A minibinder against a MarR family regulator

The binder covers a patch of helix, strand and loop on a MarR family winged helix-turn-helix transcriptional regulator from Rhizobiaceae. On the helical part, small nonpolar side chains lie between an arginine and an acidic cluster, while the neighboring strands and loop are rich in arginine. The structures and outcomes described here all come from computation, and are plausible predictions that have not been checked by measurement.

Target sequence: MALRLARDNQQRSEKMDFDDAAGDIDYGLLSNAISYHLRHSQLAVANSFSDVLAEQGLRPADFSVLVIIGSNPGLKQSDVAEALGIQRANFVAIVDSMEEKDLLVRRRSDEDRRVHFLDMTEKGNALLDSLSEKWRDREEKLIDKIGGEKARDKLLALLGRLRDL

Starting binder, 78 residues: MPDLEAMTARELVALVERYFDEFRRLTGGEGEEQLARLEKNYDDEREIMEKSGDTDSEETRQVLIYIARKLEELIAAQ

The two are predicted to dock like this:
């Protein structure tokens, strides 16, 4: 009980926004700064899914790899690394770990025996499906928190206009 | 043990191939399953090197260093 109460107090403090804060900090120029609010919103949103991935021993890059391989069966290793912008040595380490966990297999090319394609295993697909469901559930909660699908669409439109800077 | 960070990609290729041979000798050919993932990684990187014509890129060096270190671990465990 005591640990839950301490966590709840800390969590409440961390979730207060500028309007609902305890009222003791003047954020000055930051109160209306688009960049400040984008950064802190991104940090808050990212932390919750990173925790879900960590329960499976996965980092965000690992999830991106699973998503791409699942959506594009039979890509070469080099094509996946390039598509994700991941350094090849880091990508090689990720693939080794996933193959060791039986999440994917490498299949040799018939045309060039030095080339390997990446295919998901049944276990890998099941994990991706589970994580994708949790991803969608988190997105639904975020949409509810900001006021529904219309608010989400407006938010995405505004963010899109910033992307063009 | 050699200073991998100081080696060129060509030197690392030669080293990795010697390490594959050494592990096979130490295990009498019985350790192929332990090499399988590293051999796939090596094959893929060699294909990239051949198609690009760039035999000494930093990215290639880092992949070869990764493979060499893993092979050193396997050899040391014998």
């Amino acid at each position: 009980m005591a640990l839950r109460l301490a966590r709840d107090n800390q969590q409440r403090s961390e979730k207060m926004d500028f309007d609902d804060a305890a009222g003791d900090i003047d954020y000055g120029l930051l109160s209306n700064a688009i960049s400040y609010h984008l950064r802190h919103s991104q940090l808050a949103v990212a932390n919750s899914f990173s925790d879900v991935l960590a329960e499976q021993g996965l980092r965000p890059a690992d999830f991106s790899v699973l998503v791409i391989i699942g959506s594009n069966p039979g890509l070469k290793q080099s094509d996946v690394a390039e598509a994700l912008g991941i350094q090849r040595a880091n990508f090689v380490a990720i693939v080794d770990s996933m193959e060791e966990k039986d999440l994917l297999v490498r299949r040799r090319s018939d045309e060039d025996r030095r080339v390997h394609f990446l295919d998901m295993t049944e276990k890998g697909n099941a994990l991706l499906d589970s994580l994708s469901e949790k991803w969608r559930d988190r997105e639904e909660k975020l949409i509810d928190k900001i006021g529904g699908e219309k608010a989400r669409d407006k938010l995405l439109a505004l963010l899109g206009r910033l992307r063009d800077l | 043990m050699p200073d991998l960070e100081a080696m060129t990609a060509r030197e690392l290729v030669a080293l990795v191939e010697r390490y594959f041979d050494e592990f096979r000798r130490l295990t009498g050919g019985e350790g192929e399953e332990q090499l399988a993932r590293l051999e796939k990684n090596y094959d893929d990187e060699r294909e990239i090197m051949e198609k690009s014509g760039d035999t000494d890129s930093e990215e290639t060096r880092q992949v070869l260093i990764y493979i060499a270190r893993k092979l050193e671990e396997l050899i040391a465990a014998q």

The binder meets this surface with its second and third helices. Helix 2 reaches the target's acidic D96, E99 and E100 and its strand and loop segment from R106 to H116. Helix 3 lies along target A89, V92 and A93, and both helices touch target R88. Each step makes one or more substitutions in the parent, the best design so far, and is judged against it.

1. The first step is R37E/D43E/T60D. In the parent, R37 of helix 2 rests against the target's acidic cluster, D43 forms a salt bridge with target R108, and T60 of helix 3 hydrogen-bonds to target R88. The result is a predicted loss, and the parent stays. The variant cannot be placed reliably on the target, so its contacts are unknown. A carboxylate at position 37 would plausibly be repelled by the acidic cluster, although the other substitutions may contribute.

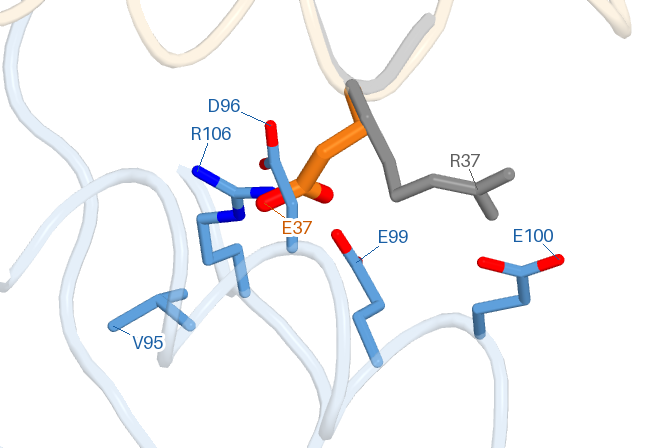
R37E, overlaid on the parent's pose near target D96, E99, E100 and R106, with the old side chain gray, the new one orange and target residues blue. Only one of the repeated predictions is pictured each time, with dashes for its possible hydrogen bonds; a bond that most other predictions lack is treated as absent in the text.

2. E47H/E59S replaces two glutamates. Binder E47, on helix 2, touches target V115 and lies close to the like-charged D112, while E59, on helix 3, pairs with target R88. The step is computed to be favorable, and both substitutions are carried forward. H47 keeps the V115 contact and hydrogen-bonds to D112, whereas S59 only grazes R88. Turning a repulsion into a hydrogen bond probably outweighs the lost salt bridge, though neither substitution is tested alone.

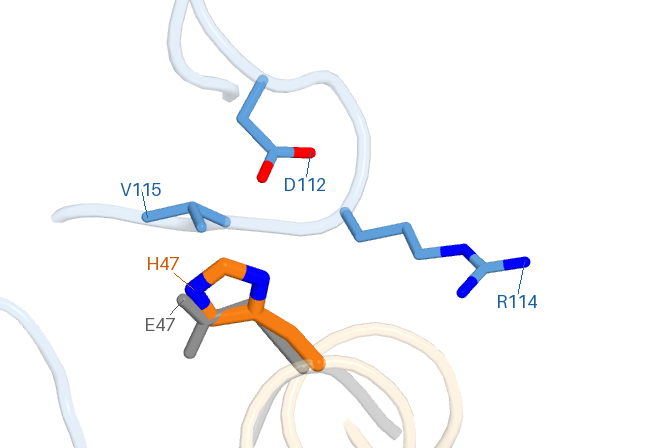
E47H with target D112, R114 and V115.

3. N41R/I48M/T60L spans both interface helices. Binder N41 touches target V92 and hydrogen-bonds to D96 and R106; binder I48 leans on target R88, to which T60 is hydrogen-bonded. A large predicted loss follows, and the variant is dropped. No dependable binding geometry emerges. Arginine may be too long for the asparagine's site and would bring positive charge toward R106, while leucine cannot make the threonine's hydrogen bond.

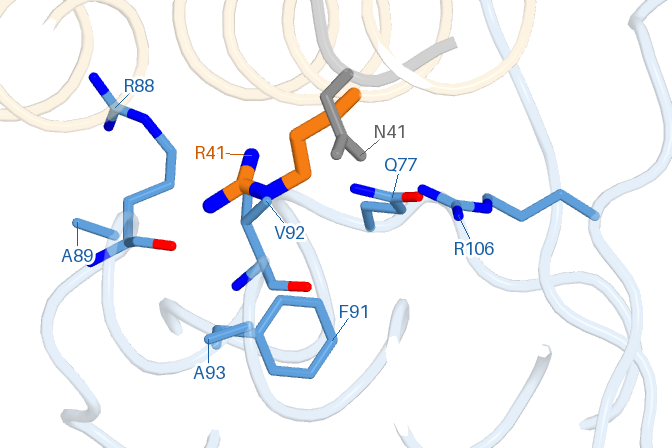
N41R, overlaid on the parent's pose near target Q77, R88, V92 and R106.

4. In L38R/Y66V, the helix 2 leucine makes only marginal contact with target D96. The helix 3 tyrosine lies across target V92, A93 and D96 and hydrogen-bonds to the last. This pair is computed to be strongly unfavorable and is not kept. The variant's placement is uncertain, but valine has neither the reach of the ring nor its hydroxyl, which suggests one cause. An effect of the new arginine cannot be excluded.

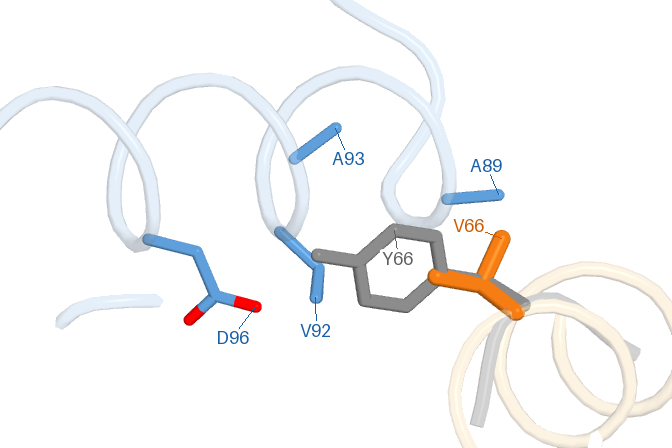
Y66V with target A89, V92, A93 and D96.

5. R37H/D43K alters the binder arginine facing the acidic cluster and the aspartate that pairs with target R108 and touches R114. The predicted loss is large, leaving the parent unchanged. With no trustworthy model of the complex, the explanation rests on general chemistry: lysine would put positive charge among target arginines, and a mostly neutral histidine would complement the acidic cluster less well.

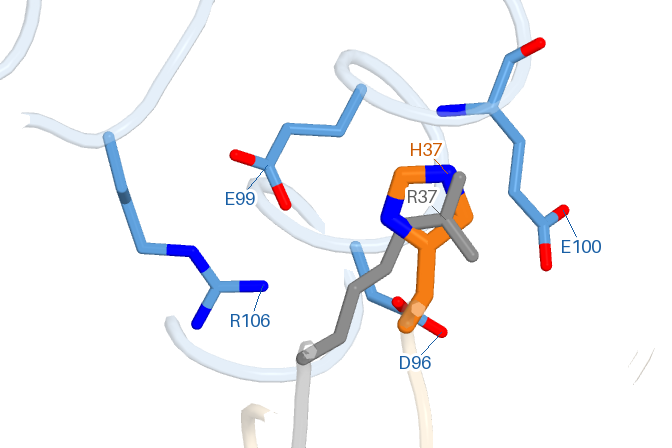
R37H with target D96, E99, E100 and R106.

6. D43E/E45R changes two acids on helix 2, which form salt bridges with target R108 and R88, respectively. The combination is computed to be highly unfavorable and is set aside. Its contacts cannot be assigned with confidence. Charge reversal at position 45 probably replaces attraction to R88 with repulsion, although D43E, also present in step 1, may carry a cost of its own.

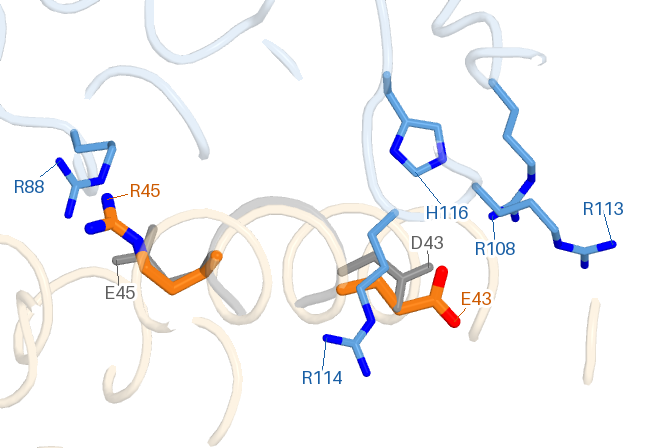
E45R and D43E, overlaid on the parent's pose near target R88, R108, R114 and H116.

7. Next comes E50D/T55P. Binder E50, on helix 2, forms a salt bridge with target R114, and T55 sits in the following loop without lasting contact with the target. The step yields a predicted gain and becomes the parent. D50 keeps the salt bridge and P55 acquires no steady partner, so the contacts do not explain the gain. A shorter acid and a stiffer loop might reduce the flexibility given up on binding.

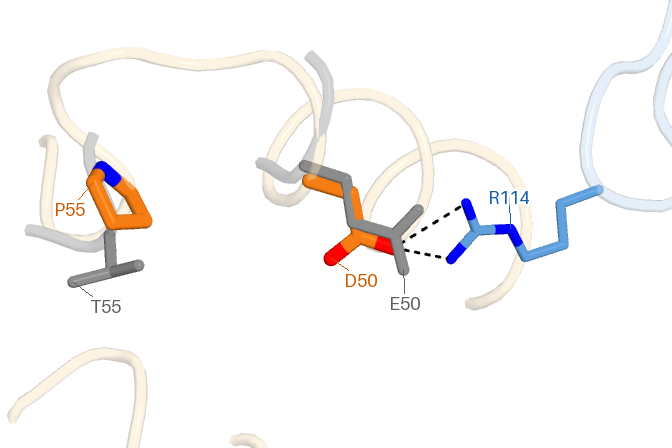
E50D and T55P with target R114.

8. E45D/Q62E shortens the binder glutamate paired with target R88 and charges a helix 3 glutamine that just brushes target A89. It is computed to be unfavorable, so the parent stands. D45 still pairs with R88, and E62 lightly touches target Q87 and A89. Elsewhere, however, binder T60 loses its hydrogen bond to R88, and binder D44 its packing against target H116. The shorter acid may keep its partner at the price of shifting the interface.

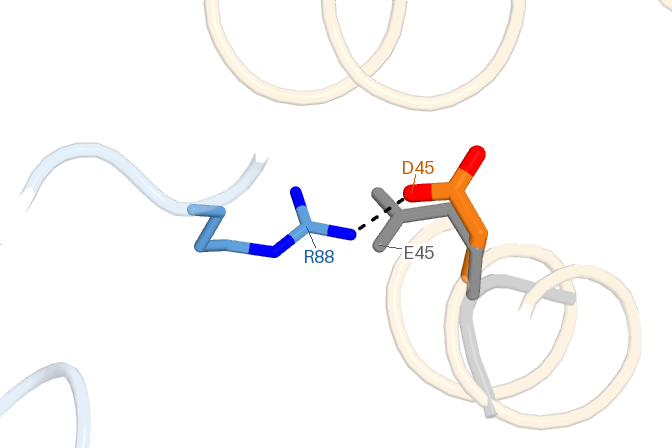
E45D with target R88.

9. K40E/N41T/H47F runs along helix 2. Binder K40 pairs with target E99 and lies against R106 and H116; N41 hydrogen-bonds to target D96 and R106, and H47 to target D112. The outcome is a large predicted loss, and none of these substitutions is retained. The variant has no well-defined position on the target. Phenylalanine cannot reproduce the histidine's hydrogen bond, threonine may fall short of the asparagine's partners, and glutamate may be repelled by E99.

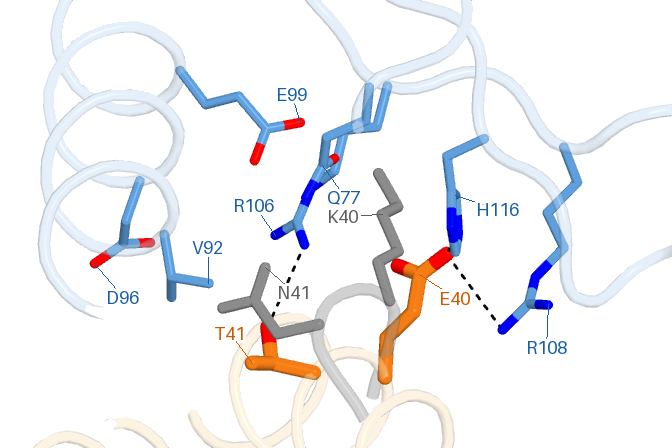
K40E and N41T with target V92, D96, E99, R106 and H116.

10. R37H/Y66R replaces two binder residues that touch target D96, the arginine from the side of E99 and E100 and the tyrosine from that of V92 and A93. Computed to be strongly unfavorable, the variant is discarded. No reliable contacts are available. Arginine is probably a poor replacement for a ring lying on nonpolar side chains, but R37H also appears in step 5 and could share responsibility.

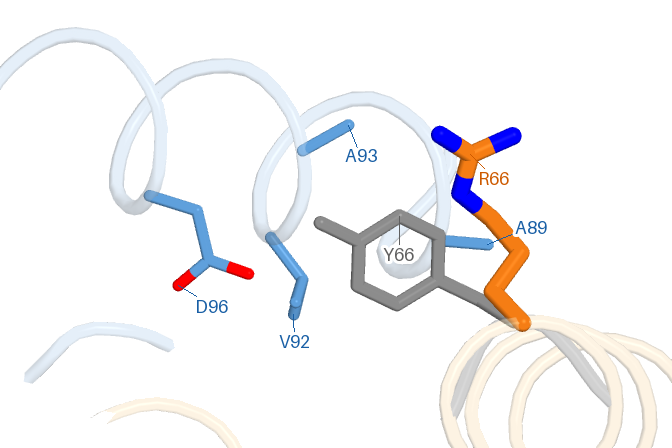
Y66R, overlaid on the parent's pose near target A89, V92, A93 and D96.

11. R37F/D44N/E45R touches three parts of the interface. Binder R37 faces the acidic cluster and E45 pairs with target R88, while D44 hydrogen-bonds to the backbone and side chain of target H116 and, through its own backbone, to that of R114. The step brings a large predicted loss and is not adopted. The complex is too uncertain to read. As in step 6, an arginine facing R88 is a likely liability, and removing the charges at 37 and 44 may add to it.

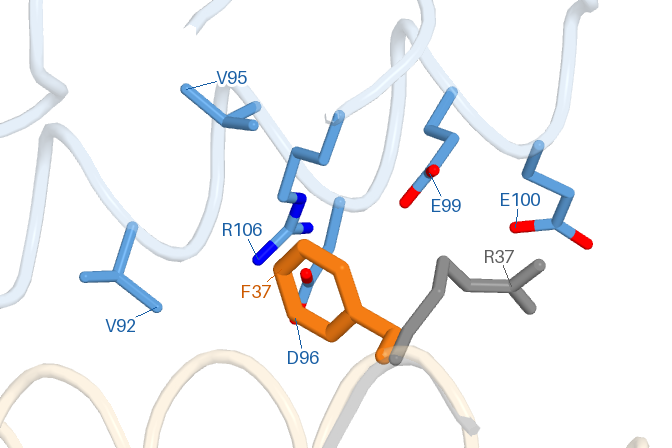
R37F, overlaid on the parent's pose near target D96, E99, E100 and R106.

12. K40A trims the binder lysine that forms a salt bridge with target E99 and rests on R106 and H116. This single substitution gives a predicted gain and enters the parent. A40 still touches H116, and binder N41 gains a hydrogen bond to target Q77. The salt bridge thus appears dispensable. Removing a long, positive side chain from beside R106 may relieve crowding or repulsion, without introducing an acid near E99 as step 9 does.

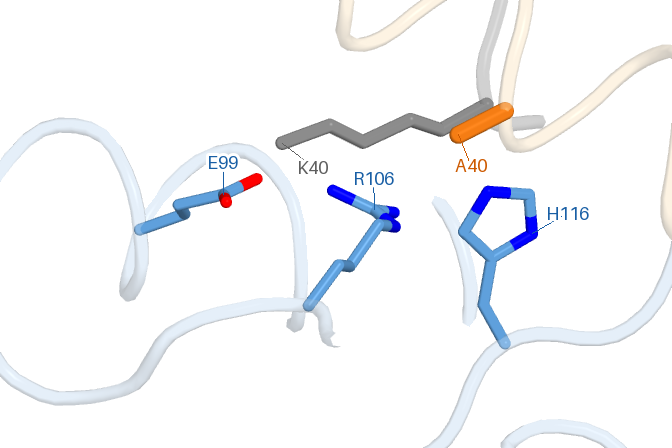
K40A with target E99, R106 and H116.

13. L38A/D44E/S59E follows. In the parent, L38 has no persistent target contact, D44 bonds to target H116 and the R114 backbone, and S59 now hydrogen-bonds to target R88. The step is computed to be favorable, and all three substitutions are kept. E44 preserves the aspartate's hydrogen bonds and also reaches target Q77 and V115. The restored E59 forms a salt bridge with R88 and bonds to its backbone, while binder N41 loses its bond to Q77. The added reach of either glutamate could explain the gain, and L38A may also contribute.

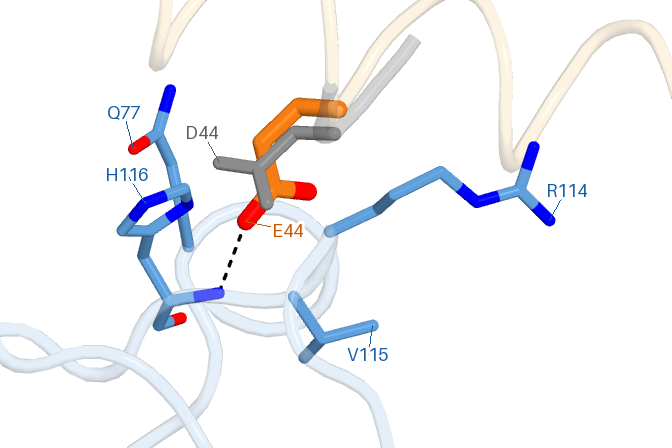
D44E with target Q77, R114, V115 and H116.

14. R37K/D43W/I48Q is confined to helix 2. By now binder R37 pairs with target E99 while lying near the like-charged R106, D43 touches target R114 without its earlier salt bridge to R108, and I48 rests on target R88. The prediction is essentially unchanged, and the parent is retained. K37 stays on the acidic cluster and pairs with E100, W43 lies against R114, and Q48 skims target S78 and R88. Unless opposing effects cancel, lysine seems able to serve at 37, and positions 43 and 48 allow some latitude.

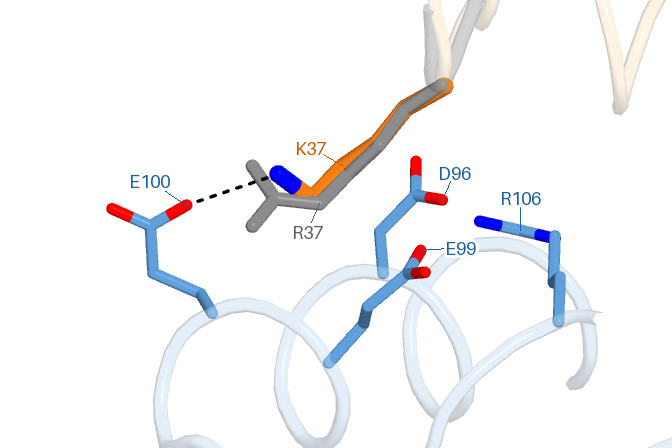
R37K with target D96, E99, E100 and R106.

15. D43I/T60I puts isoleucine in place of the binder aspartate touching target R114 and the threonine hydrogen-bonded to target R88. A predicted loss results, and the parent remains. I43 still contacts R114, but I60 scarcely reaches R88. Binder E44 also loses its contacts with target Q77 and V115 and its bond to the H116 backbone. Because position 43 accommodates tryptophan in step 14, the missing hydroxyl at 60 is a reasonable suspect, although a branched residue at 43 could disturb its neighbor E44.

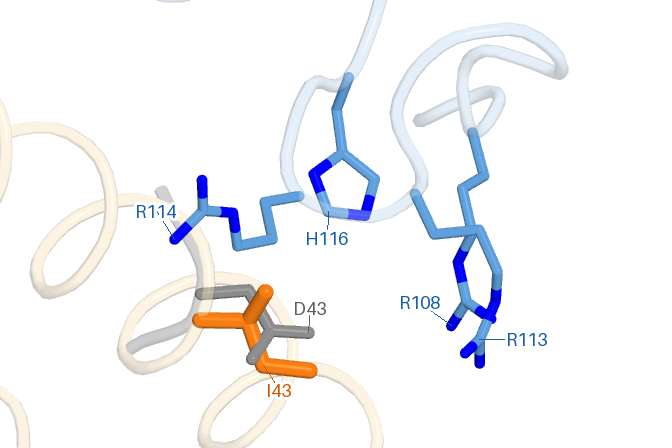
D43I with target R108, R113, R114 and H116.

The best design is the one made in step 13. It differs from the start by L38A/K40A/D44E/E47H/E50D/T55P, position 59 having returned to glutamate. It represents a large predicted gain over the starting binder, and its interface is modelled with confidence.

Final sequence: MPDLEAMTARELVALVERYFDEFRRLTGGEGEEQLARAEANYDEERHIMDKSGDPDSEETRQVLIYIARKLEELIAAQ

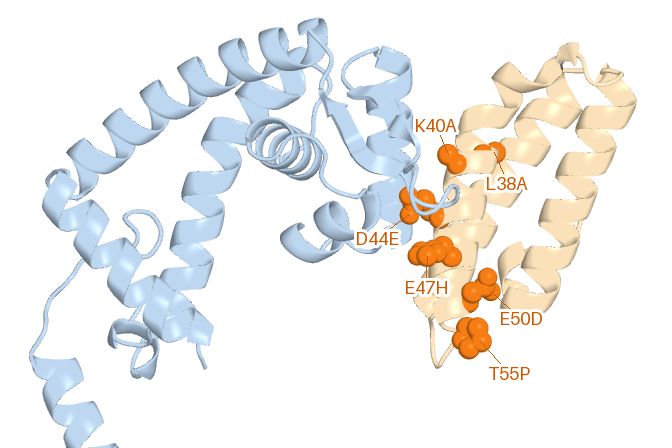
The whole final complex, with the target pale blue, the binder pale orange and side chains that differ from the start as orange spheres.

The predictions favor a binder that surrounds target R88 with acids and hydrogen-bonding groups, here E45, E59 and T60, supported by nonpolar contact from I48 and V63. Along the target's loop and strand, they favor glutamate at binder position 44 to engage H116, histidine at 47 to bond with D112, and an acid at 50 to pair with R114. On the target's helical face, the preferred design keeps tyrosine at 66 over V92 and A93, asparagine at 41 between D96 and R106, and a positive side chain at 37 against the acidic cluster. Alanine is preferred to lysine at binder position 40, the only preference isolated by a single substitution; the others are inferred from combined changes and modelled contacts.

With that qualification, the predictions argue against placing like charges face to face, as with an acid at binder position 37 or a base at 43 or 45. They also disfavor variants that give up the tyrosine at 66, the asparagine at 41 or the hydroxyl at 60. A salt bridge alone does not make a side chain worth keeping, since its length and the other charges around it also appear to matter on this surface.